# Editing a minibinder against a BLUF domain protein

The target is a BLUF domain-containing protein from Acetobacteraceae.

Target sequence: MRLCQLIYTSRPFGFNAPMLDDILTTARALNAQHGITGALICRADMFMQMLEGPRAAVTETFGRILADDRHIDVALLHVGDTPERIFPDWTMRDDPPQSWMWNQAEVREGAMQEASAAAAYSVFRRLSRIPPERRAV

Starting binder sequence: KKKKLKQLIRQIYLINNGLLRFDDDDMSEEQAKRVAKLIAKYFKKKYKKIFGDDDGDDFFFFIFKFFYYFLYKKKN

Predicted starting complex, target first:
């Protein structure tokens, strides 16, 4: 099976915890239906999300993300083929920030938007190897 | 303006080169139209933010046809 993997950043409009919970709930349901797995990193006022799955499904999901009015400044950092998923058990992993990721000051200075594709991928790869505090959904 | 346009063009190329591949599973015509419309809507919004209100509908149409071609028509 050929899998597509993509990473993007965005800035949620009026970010707050209830909106994050709603976004995660919706994403998990839709991803399960379409065979998509991934992870979402939230830092300060930025999202960084990885999606992986069949290319048609990932492409349509990214189109819906682009059209979503709940965030702005969507920027694709990485897209490519992958031989296997790195989050196979996760419709969307939302683990808390790790000490080795960007801190809030770095994010406010633009570190996530300026990340190279390789740097962004490495963050998600490292996250995938850390045992979750929550069970896969 | 010029830096923002370059960023926009880079995003279009990344989508085209990474997501729009010949050898992937076929997308239905209706799915391809839906996705092309979503992408075109986004880029219309970005274009208007850079250049103001003029010709946004022409830009939308160009982007829609471009992505619809690569999502569906090129394979079929």
């Amino acid at each position: 099976m050929r899998l597509c993997q993509l990473i993007y950043t965005s800035r949620p409009f009026g970010f707050n915890a209830p909106m994050l919970d709603d976004i995660l709930t919706t994403a998990r349901a839709l991803n399960a239906q379409h065979g998509i797995t991934g992870a979402l990193i939230c830092r300060a006022d930025m999202f960084m999300q990885m999606l992986e799955g069949p290319r048609a499904a990932v492409t349509e999901t990214f189109g819906r993300i682009l059209a979503d009015d709940r965030h702005i400044d969507v920027a694709l950092l990485h897209v490519g083929d992958t031989p296997e998923r790195i989050f196979p058990d996760w419709t969307m992993r939302d683990d808390p920030p790790q000490s080795w990721m960007w801190n809030q000051a770095e994010v406010r200075e633009g570190a996530m938007q300026e990340a190279s594709a390789a740097a962004a991928y490495s963050v998600f790869r490292r996250l995938s190897r850390i045992p979750p505090e929550r069970r896969a959904v | 303006k010029k830096k923002k346009l370059k960023q926009l063009i880079r995003q279009i190329y990344l989508i085209n080169n990474g997501l729009l591949r010949f050898d992937d599973d076929d997308m239905s015509e209706e799915q391809a139209k839906r996705v092309a419309k979503l992408i075109a809507k986004y880029f219309k919004k970005k274009y208007k933010k850079i250049f103001g209100d003029d010709d946004g509908d022409d830009f939308f149409f160009f982007i829609f046809k471009f992505f619809y071609y690569f999502l569906y028509k090129k394979k079929n």

Every structure and binding effect described here is predicted by computation rather than measured in a laboratory.

Candidate 1. The starting design is the first reference, and the edits are p.Gln11Leu + p.Met27Ile. Gln11, in the binder's first helix, touches target Ala75 and Leu76 and hydrogen-bonds to the Leu76 backbone. Met27, in the binder's loop, rests against target Ala56 and Thr59. The predicted binding verdict is steady, and the reference stays. Leu11 keeps only Leu76 and Ile27 only Ala56, but binder Leu19 and Leu38 gain nonpolar contacts that may offset the losses.

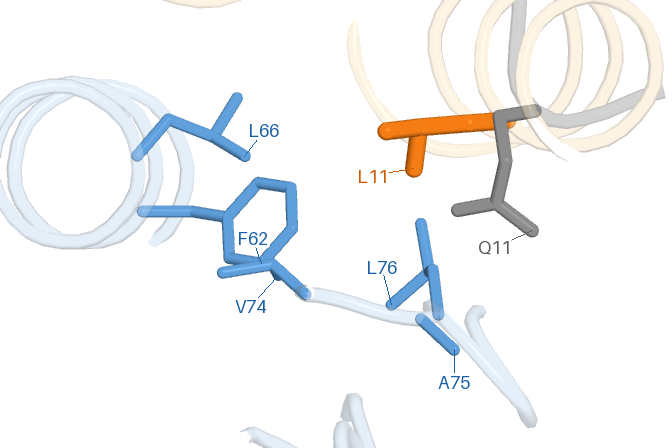
The p.Gln11Leu edit near target Ala75 and Leu76, with the old side chain gray, the new one orange and target residues blue. Each close-up shows one of several predicted models, with close polar atoms joined by dashes; a bond that most other predictions lack is treated as absent in the text.

Candidate 2. The edit p.Gln31Phe replaces a glutamine in the binder's second helix that hydrogen-bonds to target Glu60. This variant is predicted to bind far worse and is dropped. It has no reliable bound structure, but a plausible cause is that a bulky ring cannot replace a hydrogen-bond donor beside a carboxylate.

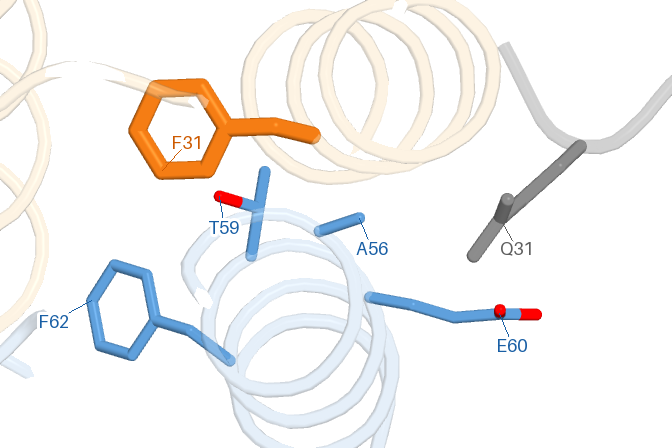
The p.Gln31Phe edit, laid onto the reference pose, with target Ala56, Thr59 and Glu60.

Candidate 3. In the binder's first helix, p.Gly18Leu adds a side chain where the backbone hydrogen-bonds to target Arg55. Swapped into the reference, it hardly alters predicted binding and is not kept. Leu18 retains that bond and meets target Leu6, Thr59 and Val79, the very contacts that binder Leu19 now loses. One leucine seems simply to take over the other's job.

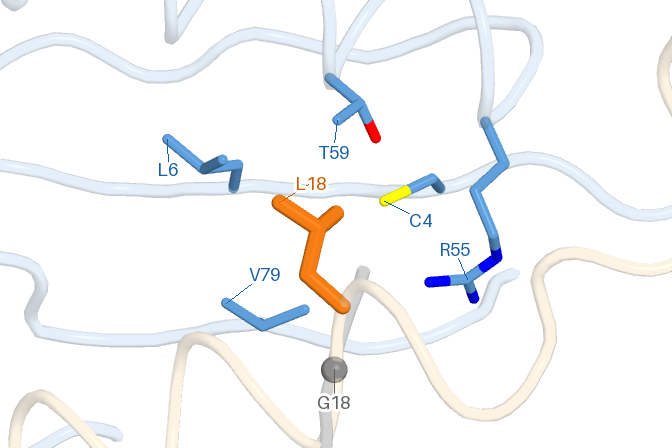
The p.Gly18Leu edit among target Leu6, Arg55, Thr59 and Val79.

Candidate 4. Consider p.Leu19Gln + p.Tyr42Phe. Binder Leu19 nestles against target Leu6, Thr59 and Val79, while Tyr42, in the binder's second helix, touches target Leu66 and Val74 and hydrogen-bonds to the Val74 backbone. The pair greatly worsens predicted binding and is discarded. No dependable pose emerges. A polar amide on a largely nonpolar patch could be costly, as could losing the tyrosine hydroxyl, and the two effects cannot be separated.

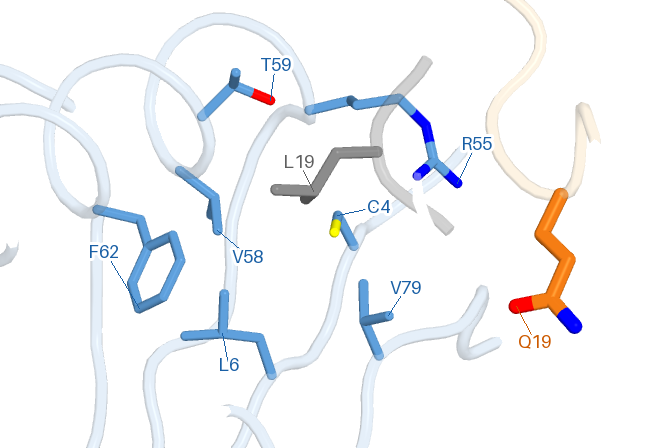
The p.Leu19Gln edit, laid onto the reference pose, with target Leu6, Thr59 and Val79.

Candidate 5. The pair p.Leu19Met + p.Arg34Gln changes the same leucine and an arginine in the binder's second helix, which forms a salt bridge with target Glu60 close to the like charge of target Arg64. The computed verdict is worse binding, so the reference stands. The new contacts are uncertain. Losing the salt bridge may outweigh any relief from repulsion, or flexible methionine may fit the patch less well than leucine.

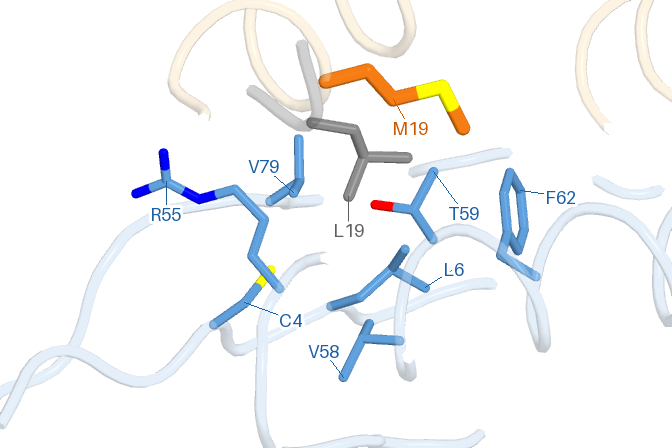
The p.Leu19Met edit with target Leu6, Thr59, Phe62 and Val79.

Candidate 6. With p.Gln31Glu + p.Arg34Lys, the binder's hydrogen-bond and salt-bridge partners for target Glu60 change together. For this variant, the interface is predicted to bind worse, and neither edit is kept. The pose is too uncertain to read. Glu31 could repel Glu60, and the shorter Lys34 might bridge to it less well than arginine.

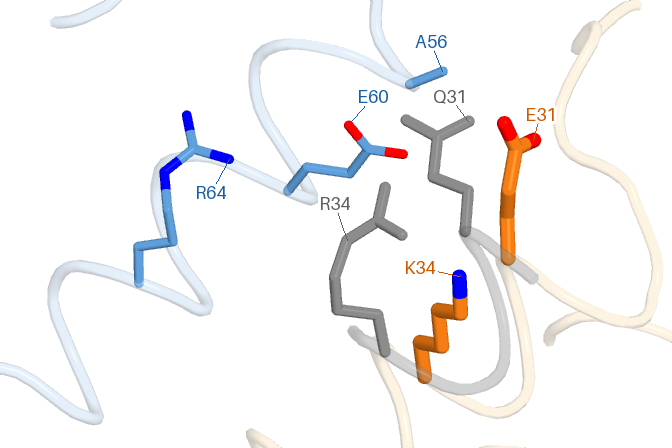
The p.Gln31Glu + p.Arg34Lys edits with target Ala56, Glu60 and Arg64.

Candidate 7. The loop edit p.Asp23Thr removes the binder's salt bridge to target Arg2. Placed in the reference, it leaves predicted binding about the same and is not adopted. Thr23 only grazes target Arg55. Binder Phe22 and Asp25 pick up target Val79 and Arg55 respectively, while binder Gln11 loses its contacts, which suggests a roughly even trade.

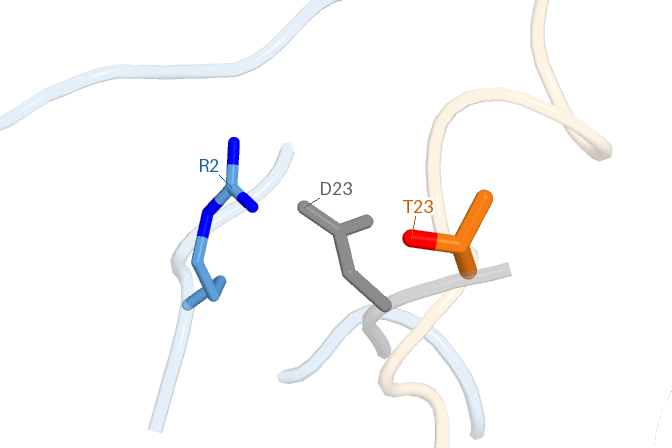
The p.Asp23Thr edit beside target Arg2.

Candidate 8. Take p.Tyr42His, at the binder tyrosine that touches target Leu66 and Val74 and bonds to the Val74 backbone. It tends to leave predicted binding alone, and the reference is unchanged. His42 holds on to Leu66 only. Binder Lys46 takes over the bond to Val74 and gives up its salt bridge with target Asp73, so a neighbor may be covering for the smaller ring.

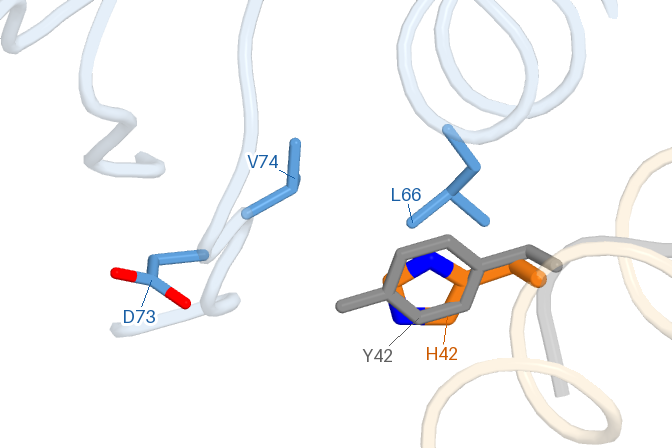
The p.Tyr42His edit with target Leu66, Asp73 and Val74.

Candidate 9. The edits p.Gln11Ala + p.Met27Trp shrink the binder residue on target Ala75 and Leu76 and enlarge the one on target Ala56 and Thr59. The verdict is a fall in predicted binding, and the pair is set aside. No trustworthy pose is available. Since Gln11 loses its contacts at little apparent cost in candidate 7, crowding by tryptophan is a reasonable suspect, though neither edit is tested alone.

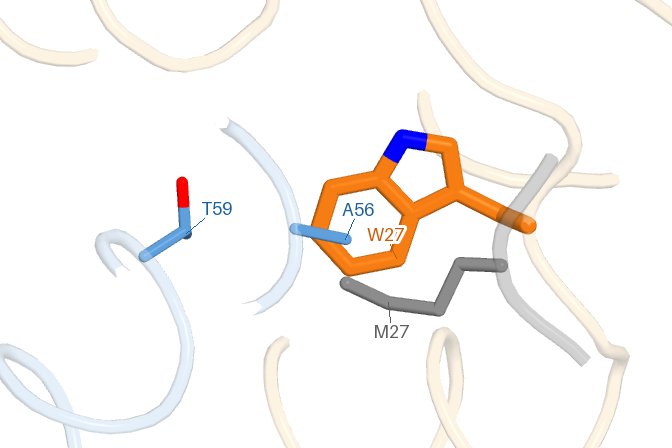
The p.Met27Trp edit beside target Ala56 and Thr59.

Candidate 10. The edit p.Gly18Lys returns to the binder glycine whose backbone bonds to target Arg55. This variant is predicted to bind far better and becomes the reference. Lys18 gives up that bond and lies against target Leu76, binder Gln31 gains a hydrogen bond to the backbone of target Ala56, and binder Gln11 disengages. Leucine at position 18 brings no gain, so bulk alone is an unlikely explanation. Lysine's long chain may cover Leu76 while leaving its charged tip in water.

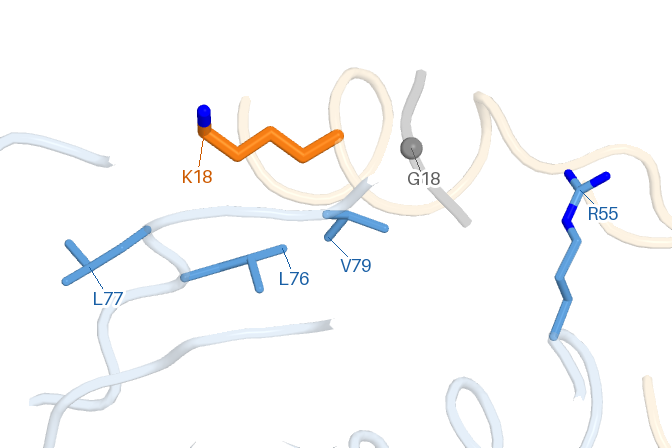
The p.Gly18Lys edit with target Arg55, Leu76, Leu77 and Val79.

Candidate 11. In the binder's second helix, p.Lys45Arg replaces a lysine that forms a salt bridge with target Asp69. Swapped into the reference, it boosts predicted binding and is carried forward. Arg45 rests on Asp69 and hydrogen-bonds to the backbones of target Leu66 and Ala67, while binder Ile15 and Lys18 gain target Leu76 and Leu77 respectively. Arginine's broad, donor-rich tip probably suits the carbonyls exposed at the end of the target helix.

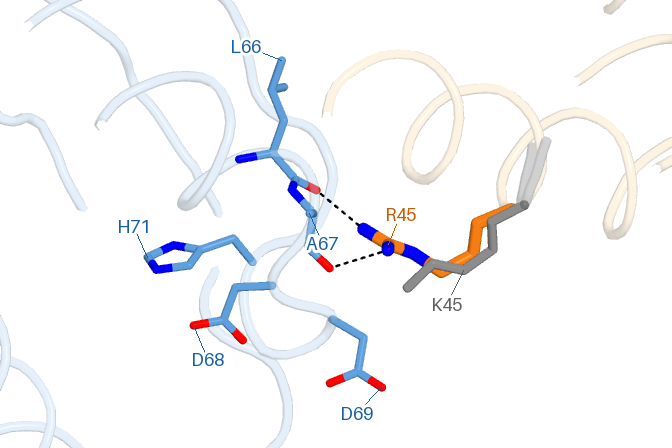
The p.Lys45Arg edit with target Leu66, Ala67 and Asp69.

Candidate 12. Consider p.Asp24Val + p.Leu38Asn. In the current reference, the binder's loop residue Asp24 forms a salt bridge with target Arg2, and its second-helix Leu38 covers target Gly63, Arg64 and Ala67. The pair has little effect on predicted binding and is not kept. Val24 finds no lasting partner, while Asn38 still reaches Gly63 and Ala67. New contacts from binder Phe22 to target Cys4 and from binder Lys41 to target Ala67 may compensate.

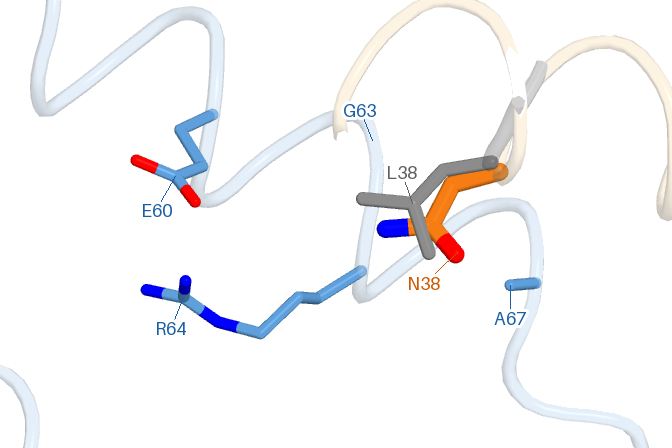
The p.Leu38Asn edit with target Gly63, Arg64 and Ala67.

Candidate 13. The edit p.Leu14Tyr enlarges a residue in the binder's first helix that only brushes target Leu76. The verdict on predicted binding is no real change, so leucine stays. Tyr14 leans on Leu76 and hydrogen-bonds to its backbone, but binder Lys18 loses target Leu77 and binder Tyr42 no longer rests on target Val74. The local gain appears to be canceled elsewhere.

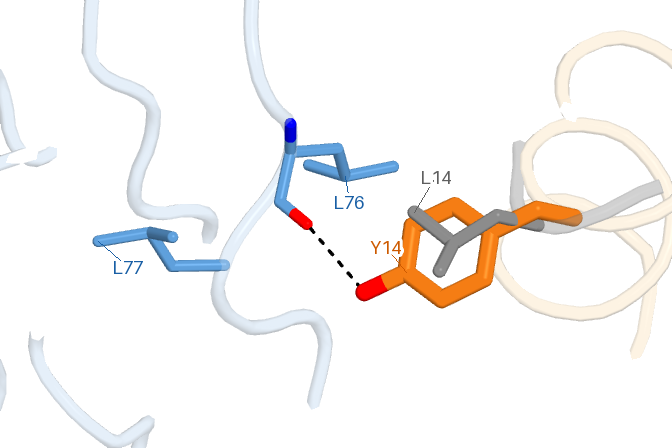
The p.Leu14Tyr edit beside target Leu76 and Leu77.

Candidate 14. Farther along the binder's second helix, p.Phe51Ile changes a residue with no persistent target contact. This variant is predicted to bind much as the reference does and is passed over. Ile51 also stays clear of the target, which likely explains the indifference, although binder Ile15 and Lys18 lose some packing.

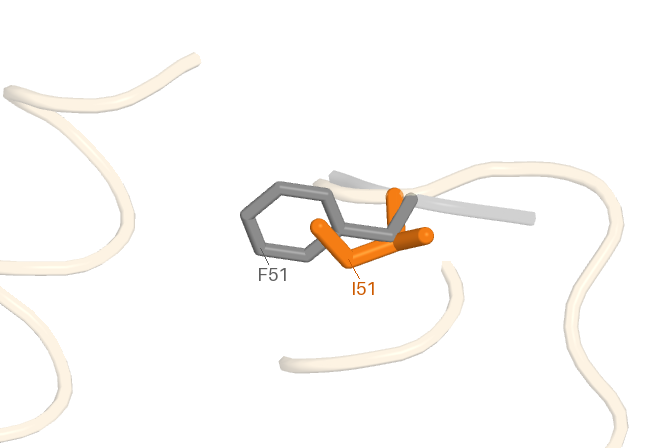
The p.Phe51Ile edit, with no target residue near enough to draw.

Candidate 15. The pair p.Phe22Leu + p.Asp24Tyr alters the binder's loop, where Phe22 touches target Arg55, Val79, Gly80 and Asp81, and Asp24 pairs with target Arg2. Introduced into the reference, it strengthens predicted binding, and both edits are kept. Leu22 sits against target Cys4, Arg55, Val79 and Gly80, and Tyr24 against target Arg55 and Thr59. Arg55 loses a hydrogen bond to the backbone of binder Leu19, but gains hydrogen bonds with binder Asp23 and Asp26 and a salt bridge with binder Asp25. The benefit probably comes from the loop gathering around this arginine, though neither edit can be credited alone.

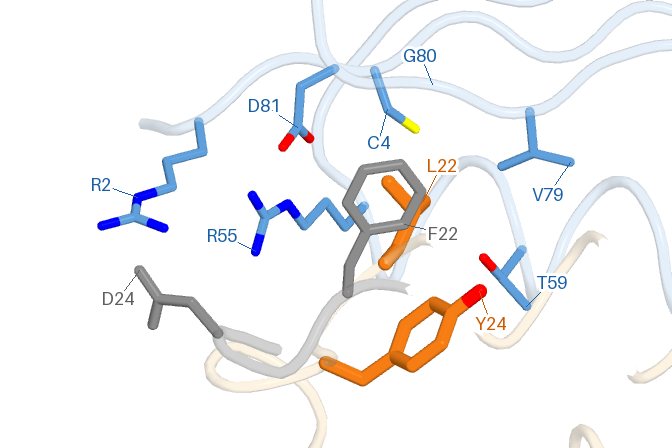
The p.Phe22Leu + p.Asp24Tyr edits with target Arg2, Cys4, Arg55, Thr59 and Val79.

Candidate 16. Now take p.Leu38Asn by itself, at the binder leucine covering target Gly63, Arg64 and Ala67. It leaves predicted binding roughly level and is not adopted. As in candidate 12, Asn38 keeps Gly63 and Ala67 and lets go of Arg64. This stretch of small target residues seems to accept either a polar or a nonpolar side chain of this size.

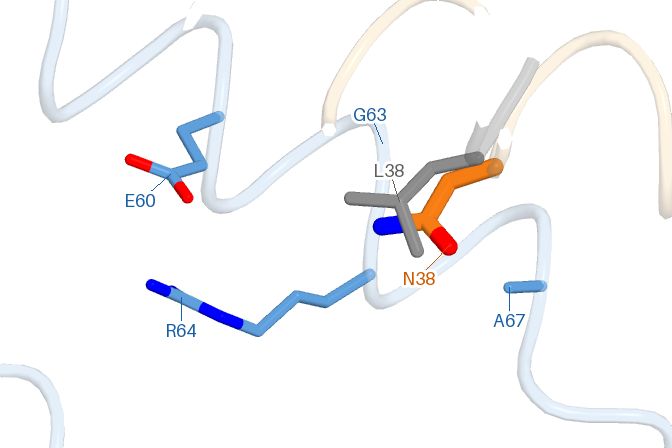
The p.Leu38Asn edit with target Glu60, Gly63, Arg64 and Ala67.

Candidate 17. The edit p.Lys46Ala trims a lysine in the binder's second helix that pairs with target Asp73 in the starting design but has no stable partner in the reference. The predicted verdict is weaker binding, so lysine stays. Ala46 has no stable partner either, and the contacts do not explain the loss.

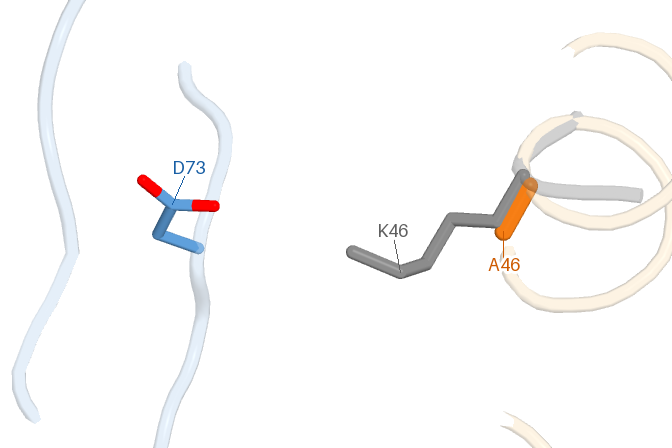
The p.Lys46Ala edit with target Asp73.

The best design overall is candidate 15, which carries p.Gly18Lys + p.Phe22Leu + p.Asp24Tyr + p.Lys45Arg. It is predicted to bind far better than the starting design, and its interface is modeled with confidence.

Final binder sequence: KKKKLKQLIRQIYLINNKLLRLDYDDMSEEQAKRVAKLIAKYFKRKYKKIFGDDDGDDFFFFIFKFFYYFLYKKKN

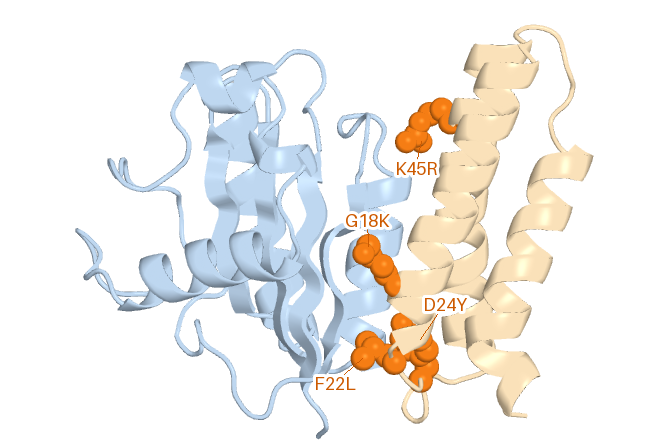
The whole final complex, with the target pale blue, the binder pale orange and the side chains that differ from the start as orange spheres.

The predictions favor a binder that engages this target with two helices and the loop between them. On the binder's first helix, Ile15, Lys18 and Leu19 present hydrocarbon surface to target Leu76, with lysine favored over glycine or leucine at position 18. In the loop, they favor compact Leu22 together with aromatic Tyr24, accompanied by aspartates that bond to target Arg55, while binder Met27 covers target Ala56 and Thr59.

On the binder's second helix, the predictions favor a hydrogen-bond donor and a positive charge, Gln31 and Arg34, facing target Glu60. Binder Val35, Leu38, Ile39 and Tyr42 supply packing along the target helix, and binder Arg45 bonds to the backbone at its end. Position 46 does better with lysine than alanine, for reasons that remain unclear.

The clearest thing to avoid is phenylalanine at binder position 31. Paired edits also argue, less directly, against replacing Leu19 or Arg34, or introducing Glu31, Trp27 or their companions Ala11 and Phe42. Binder positions 14, 23, 38 and 51 tolerate the substitutions tried but offer no predicted gain.